# A nanobody against a Streptomyces copper-transporting ATPase

The target was a Streptomyces copper-transporting ATPase, possibly a single domain of it: MTSTVTTPVTPPVSTTYAVAGMSCGHCKATLTRVIGELDGVTSVDVQVGSGRVTVTATTEPDDAAIAEVVDEAGYELTGRV

The starting binder was a 120-residue nanobody: QVQLVESGGGMVQPGGSLRLSCAASGFTFYDDEDSWVRRAPGKGPEWVSDISTRDGSPYYADSVKGRFTISRDNAKNTLYLQMNSLKPEDTALYYCVKFEFEGKTVSESWGQGTQVTVSS

Computed backbone of the complex, before any changes:
């Protein structure tokens, strides 16, 4: 008896967060850098005008880790959108 | 390679006006953020204003709101800062800064700066 377990290839996961306080002169660069350093993150798309950040990662993002680096950079992650 | 050339600085009396320009070359215009940063004598950098390429919403530091206006001419790839009602406190070396974004990578380019001196 043989059993084959095939793990499906999981496509990248994109999650959009609302972030308050994005009104400084280099907010996009700062947020892109600090979020981009997290494990599994492949891209960061910051929309300063709408206060939204879309994180693309190889697995489901860790909301707490994202909130921590956002808070340490001087902003506030208010939730998923 | 991105190259940024500032111009328009000079000496002006309090209450006067100047318009700074920053001509950009050598890069693809897609996802970027343009900023003006100033460094006064004996002080660290102050982020004065920026504008996002994607939505054009400007940011201004509290110290310059109502007096400075940032704008960009996308066809000329040129960033501007209109400075009105200048004060001695505005005396600084003004830098044009461009951030370029690709995925999670941020590239940062600075001009060499243009001096603004507000003195009677």
């Amino acid at each position: 008896m043989t059993s084959t377990v095939t793990t499906p290839v999981t496509p990248p996961v994109s999650t959009t967060y609302a972030v308050a306080g994005m009104s400084c002169g280099h907010c996009k660069a700062t947020l892109t850098r600090v979020i981009g350093e997290l494990d599994g993150v492949t891209s960061v798309d910051v929309q300063v005008g709408s206060g939204r950040v879309t994180v693309t990662a190889t697995t489901e993002p860790d909301d707490a880790a994202i909130a921590e680096v956002v808070d340490e950079a001087g902003y506030e992650l208010t939730g998923r959108v | 390679q991105v190259q940024l050339v500032e111009s328009g600085g000079g000496m002006v009396q309090p209450g006067g006006s100047l318009r700074l320009s920053c001509a950009a070359s050598g890069f693809t215009f897609y996802d970027d953020e343009d900023s003006w940063v100033r460094r006064a004598p004996g002080k660290g950098p102050e982020w004065v204003s920026d504008i996002s390429t994607r939505d054009g919403s400007p940011y201004y530091a509290d110290s310059v709101k109502g007096r400075f206006t940032i704008s960009r001419d996308n066809a000329k790839n040129t960033l501007y800062l209109q400075m009105n009602s200048l004060k001695p406190e505005d005396t600084a070396l003004y830098y044009c800064v461009k951030f370029e974004f690709e995925g999670k990578t941020v590239s940062e380019s600075w001009g060499q700066g243009t001096q603004v001196t507000v003195s009677s």

The site covered the target's helical face from G25 to G36, the preceding S23 and C24, and a largely extended stretch from V41 to G49. Numbering runs sequentially along each chain and follows no antibody scheme.

The binder's CDR3 laid F99, F101 and V106 against the helix, while G103 and K104 hydrogen-bonded to the target backbone. Binder D31, R54 and E108 formed salt bridges with target K28, D45 and R33, respectively. All structures and changes in binding were computed, and none was checked by experiment. Each mutant was built on the best design so far, the incumbent, and compared with it.

## CDR1 and the helical face

The predicted outcome of F29S with E33H, both in CDR1, was a loss in binding. Binder F29 had made no steady contact, and E33 had only grazed target G25 through A29. The mutant could not be placed reliably. A phenylalanine at this position often supports the CDR1 loop, so serine may have loosened it, but the replacements were not separated.

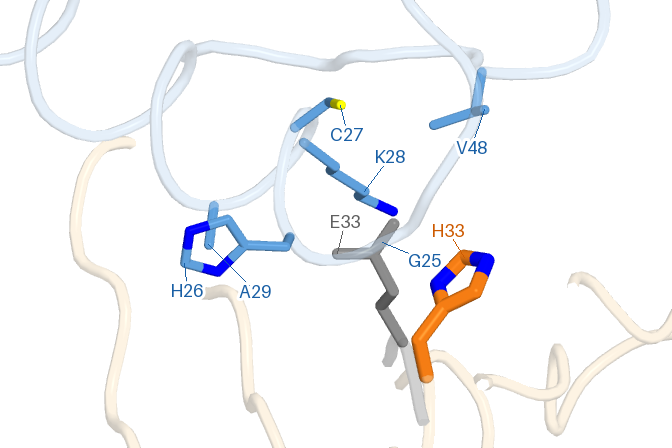
E33H beside target G25 to A29 and V48, with the old side chain gray, the new one orange and target residues blue. Each close-up shows one of several predicted models, with close polar atoms joined by dashes; the text goes by what most predictions agree on, which may be fewer bonds.

D50Y in CDR2 with V106D in CDR3 was computed to be a large regression from the incumbent. Binder D50 had rested against target G25, and V106 against A29, T32 and R33. No dependable complex emerged. Tyrosine may have crowded the start of the helix, or aspartate may have buried a charge where valine had supplied a nonpolar surface.

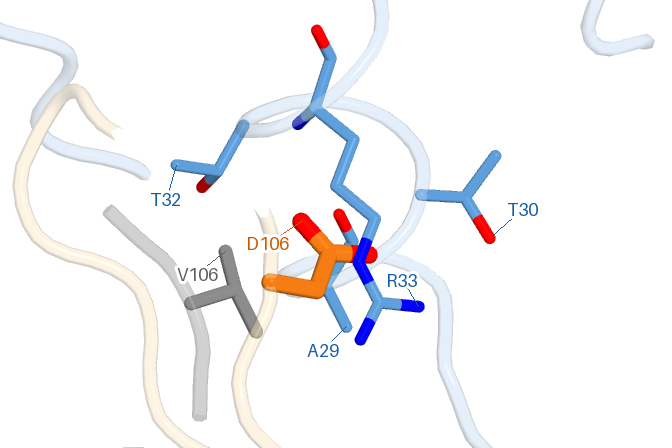
V106D laid onto the earlier design's pose, with target A29, T30, T32 and R33.

Y59F in CDR2 with F101E in CDR3 was predicted to render the binder far less potent. Binder Y59 had covered target S23 to G25, and F101 had lain across K28, A29 and T32. The mutant's position was uncertain. Exchanging a ring for a carboxylate that prefers water seemed a likelier cause than losing a hydroxyl, although neither was tested alone.

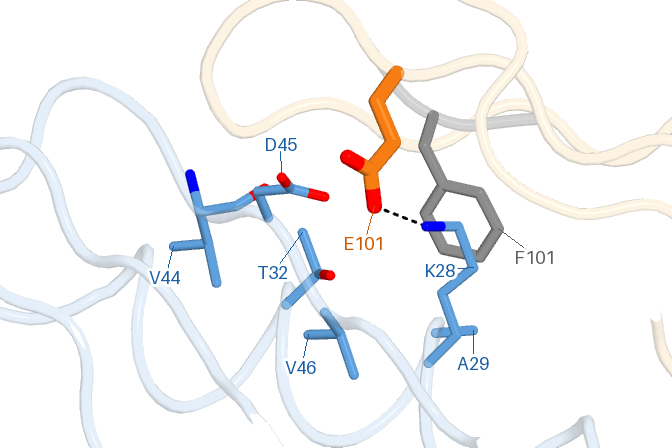
F101E with target K28, A29, T32 and V44 to V46.

The variant combining E33H with T53S in CDR2 was modelled as a stronger binder and became the incumbent. Where glutamate had merely brushed the helix, binder H33 settled against target G25 and K28. Position 53 made no steady contact either way. Binder D50 shifted its packing from target G25 to C24, and F99 gained G25. A flat ring plausibly suited the backbone left exposed by glycine, but E33H had also been in the unsuccessful F29S mutant, so the accompanying replacement mattered.

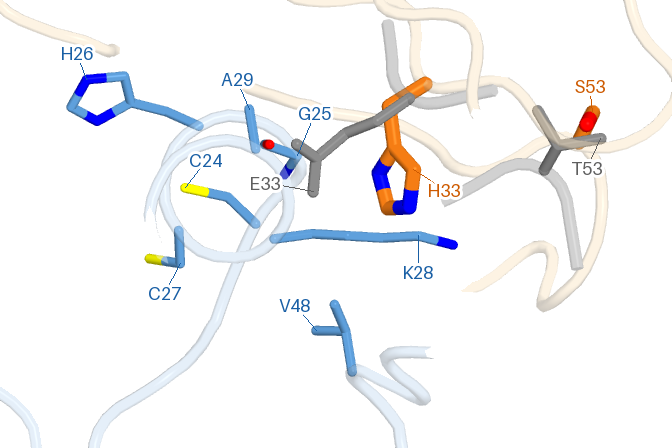
E33H and T53S with target C24 to A29 and V48.

## CDR3 between helix and strand

For H33E with the CDR3 replacements F99Y and K104T, the computed outcome was a loss. Back as glutamate, binder residue 33 kept target K28 but lost G25. Y99 retained only A29 of the target's G25, H26 and A29, although binder D50 regained G25. T104 lay against target G36 and V41 to S43 without lysine's hydrogen bonds to the G36 and V41 backbone, probably for lack of reach. Any of these losses could have contributed.

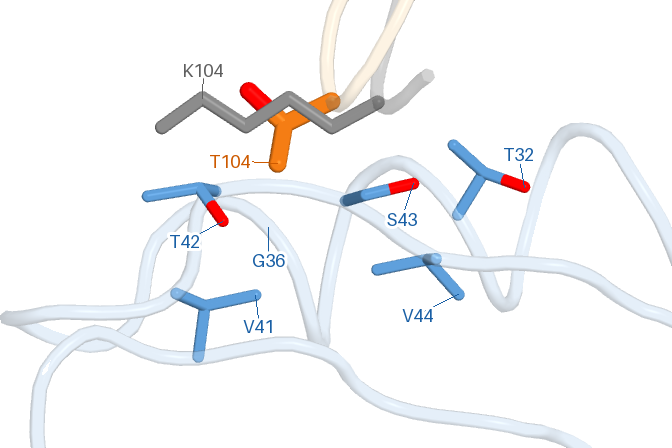
K104T with target T32, G36 and V41 to V44.

D55Y in CDR2 with F99T registered as a steep predicted regression. Binder D55, initially bonded to the target's G49 backbone, had no steady contact in this incumbent, whereas F99 covered G25, H26 and A29. No convincing binding mode was found. Threonine was probably too small to replace the ring, though the added bulk at 55 could also have interfered.

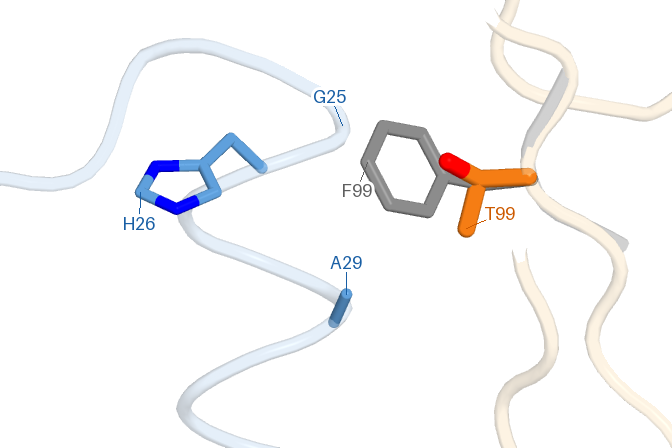
F99T laid onto the earlier design's pose, with target G25, H26 and A29.

Together, D34E in CDR1, S57D in CDR2 and F99Y were expected to make the binder much less potent. Positions 34 and 57 had no steady contact before or after, and Y99 kept the phenylalanine's partners. Binder framework residue W47 moved from target H26 to C24, while Y59 lost C24. This suggested an indirect disturbance, but the contacts did not readily explain so large a drop.

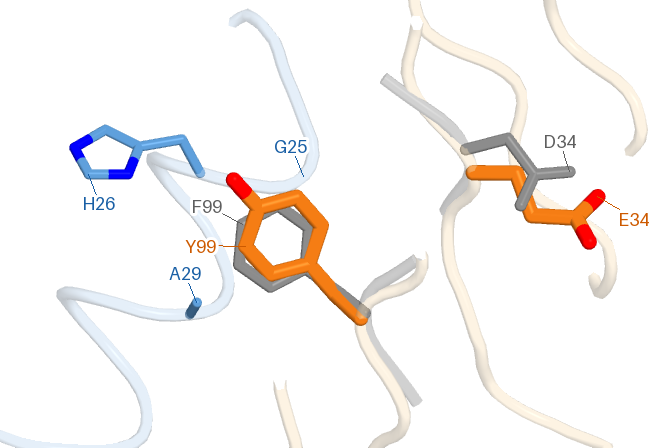
F99Y and D34E with target G25, H26 and A29.

## CDR2, the salt bridges and the strand edge

The D31L and D50S variant was a far weaker binder by prediction. In CDR1, D31 had paired with target K28, albeit near the like-charged D45. Binder D50 had touched target C24 and hydrogen-bonded to the G25 backbone. The mutant had no trustworthy orientation. Leucine cannot form a salt bridge and serine may have fallen short of the backbone, so both were suspects.

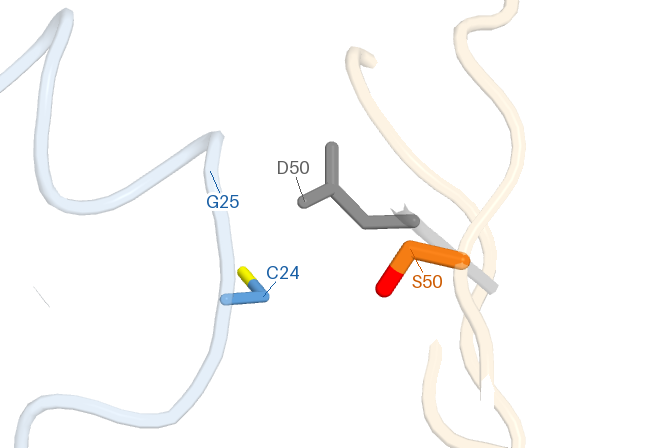
D50S with target C24 and G25.

The modelled outcome of F99Y with G103K in CDR3 was a large loss. Binder F99 had sat on the helix, and G103 had made a backbone-to-backbone hydrogen bond with target V44. The new complex was too uncertain to read. Such a close approach to a strand may favor glycine, although a contribution from Y99 could not be excluded.

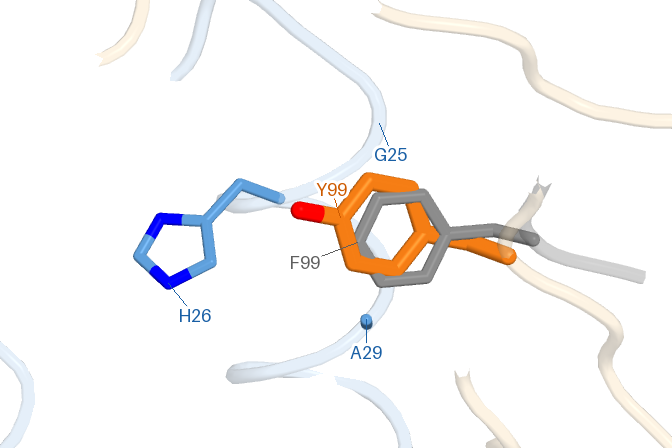
F99Y laid onto the earlier design's pose, with target G25, H26 and A29.

Y59H with K104M came out as a severe regression in predicted binding. Binder Y59 had leaned on target S23 and C24, while K104 had contacted G36 and T42 and bonded to the G36 and V41 backbone. The mutant found no well-defined fit. Methionine lacks the ammonium group that can donate to carbonyls, and histidine offers a smaller ring, so either contact patch may have suffered.

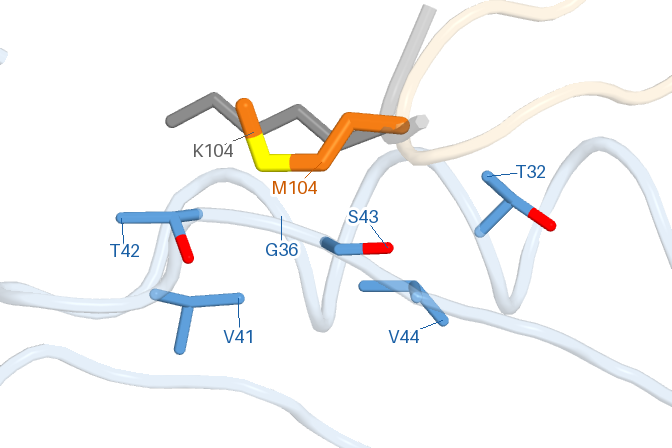
K104M with target T32, G36 and V41 to V44.

D50E and R54A in CDR2, with E108M in CDR3, were predicted to leave the binder far less potent. Binder R54 and E108 had made salt bridges to target D45 and R33, which neither new side chain could reproduce. Lengthening D50 might also have spoiled its bond to target G25. Without a credible model of the complex, these remained inferences.

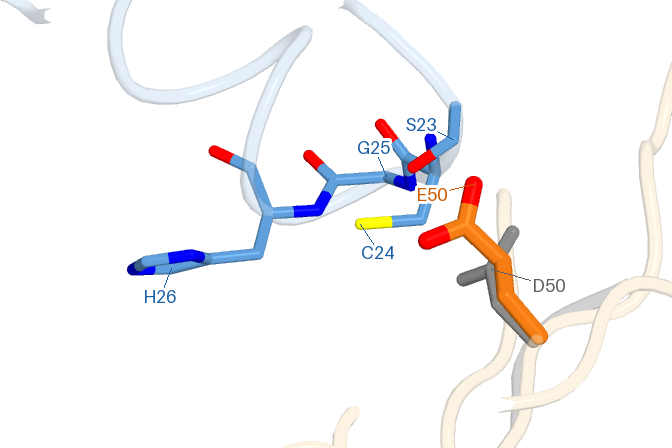
D50E laid onto the earlier design's pose, with target S23 to H26.

The R54L and G103P variant was computed to be a much weaker binder. P103 kept a backbone hydrogen bond with target V44 and added contact with S43, but L54 lost the bridge to D45 and held nothing steadily. Binder D31 and H33 also let go of target K28. Removing the like-charge approaches of binder R54 to target K28 and binder D31 to target D45 apparently did not compensate.

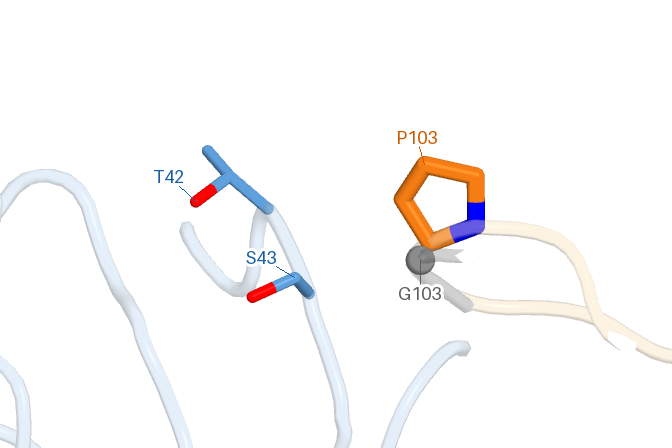
G103P with target T42 and S43.

## The rim and the neighboring CDR contacts

The predicted outcome of S57D in CDR2 with S107T in CDR3 was an improvement, and both were carried forward. Neither position touched the target steadily before or after, so direct contacts did not explain the gain. An effect on loop shape was possible, though S57D had earlier appeared in a losing combination.

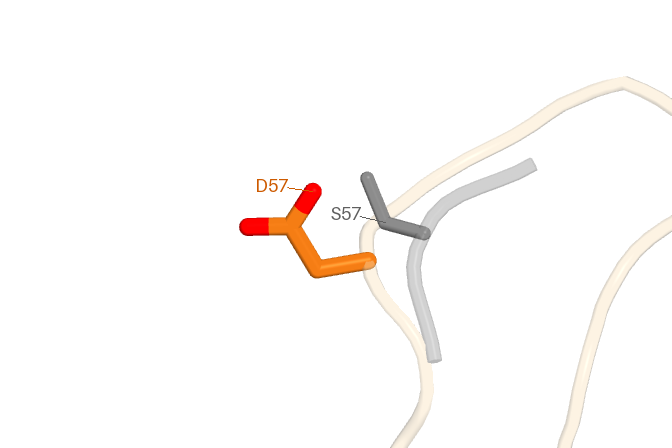
S57D, with no target residue close enough to be drawn.

D50L, D55T and F101D together marked a large computed regression. In this incumbent, binder D55 lay against target Q47 and V48 and bonded to the V48 backbone, D50 held C24 and G25, and F101 covered K28 and A29. The mutant could not be positioned with confidence. Leucine removed a hydrogen-bonding side chain, and an acid again replaced the ring at 101, but the blame could not be apportioned.

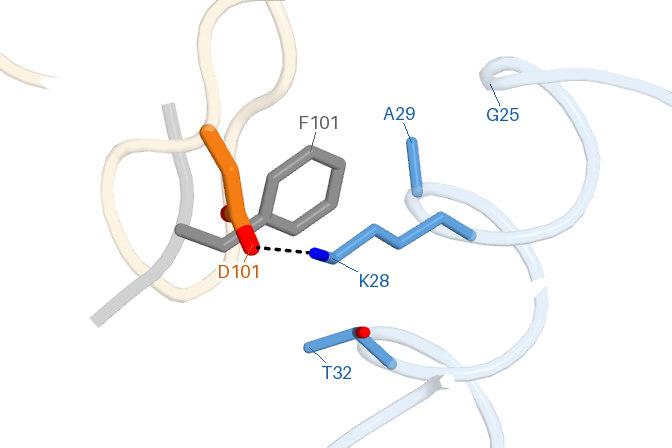
F101D with target G25, K28, A29 and T32.

D32N in CDR1, P58I in CDR2 and F99Y were predicted to render the binder more potent, and this mutant became the incumbent. Positions 32 and 58 still made no steady contact, and Y99 covered target G25, H26 and A29 as phenylalanine had. Binder R54 and D57 gained hydrogen bonds to the backbone of target V46 and G49, respectively. Removing proline may have let CDR2 adjust, but no replacement was isolated. After its appearances in losing mutants, tyrosine at 99 looked tolerated here without being demonstrably helpful.

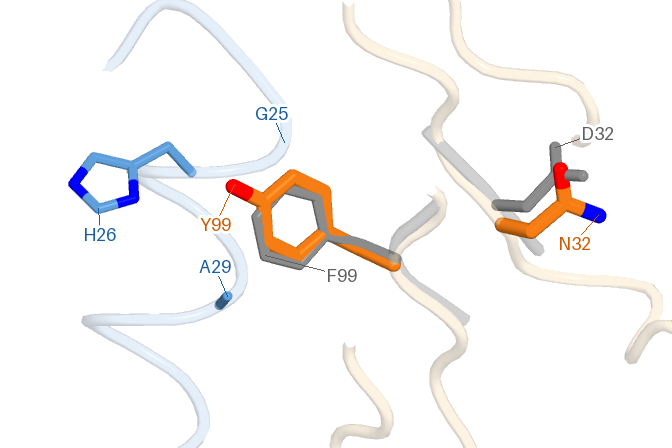
F99Y and D32N with target G25, H26 and A29.

The D55Q and G103M variant was modelled as a weaker binder than the incumbent. Binder residue 55 only skimmed target Q47 in either form. M103 kept the backbone bond to target V44 and added contact with S43, while binder R54 lost its bond to V46. As with proline, extra contact at 103 came with a loss elsewhere, perhaps because the binder sat differently.

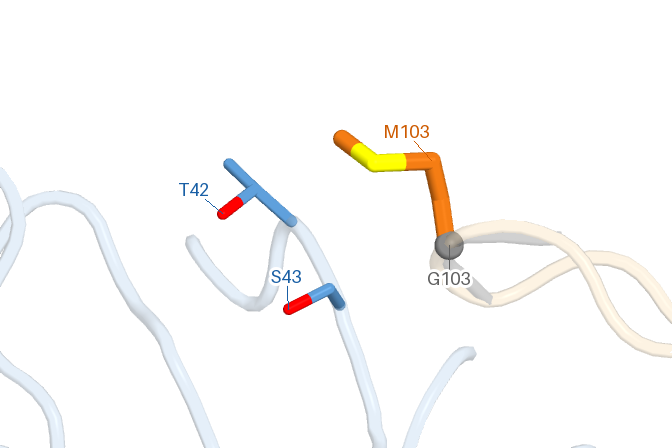
G103M with target T42 and S43.

## The whole interface

The best design carried D32N, E33H, T53S, S57D, P58I, F99Y and S107T: QVQLVESGGGMVQPGGSLRLSCAASGFTFYDNHDSWVRRAPGKGPEWVSDISSRDGDIYYADSVKGRFTISRDNAKNTLYLQMNSLKPEDTALYYCVKYEFEGKTVTESWGQGTQVTVSS

It was predicted to bind far better than the starting nanobody, and its interface was modelled with confidence.

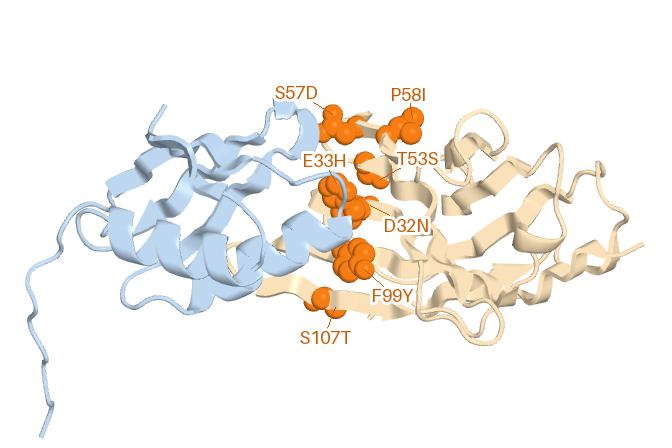
The final complex, with the target pale blue, the binder pale orange and side chains that differ from the start as orange spheres.

On the target's helix, the predictions favored rings and nonpolar surface: binder H33, W47, phenylalanine or tyrosine at 99, F101 and V106. Around target S23 to G25, they favored binder Y59 and a short, hydrogen-bonding aspartate at 50. The target's exposed backbone was best met by binder G103, K104, R54 and D57, and its charged K28, D45 and R33 by binder D31, R54 and E108.

Because replacements always came in groups, the preferences at single positions remained inferences. With that caution, the predictions argued against acids at binder 101 or 106, a small residue at 99, replacing D50, G103 or K104, and giving up the salt bridges. They favored keeping those anchors while varying the loop residues around them.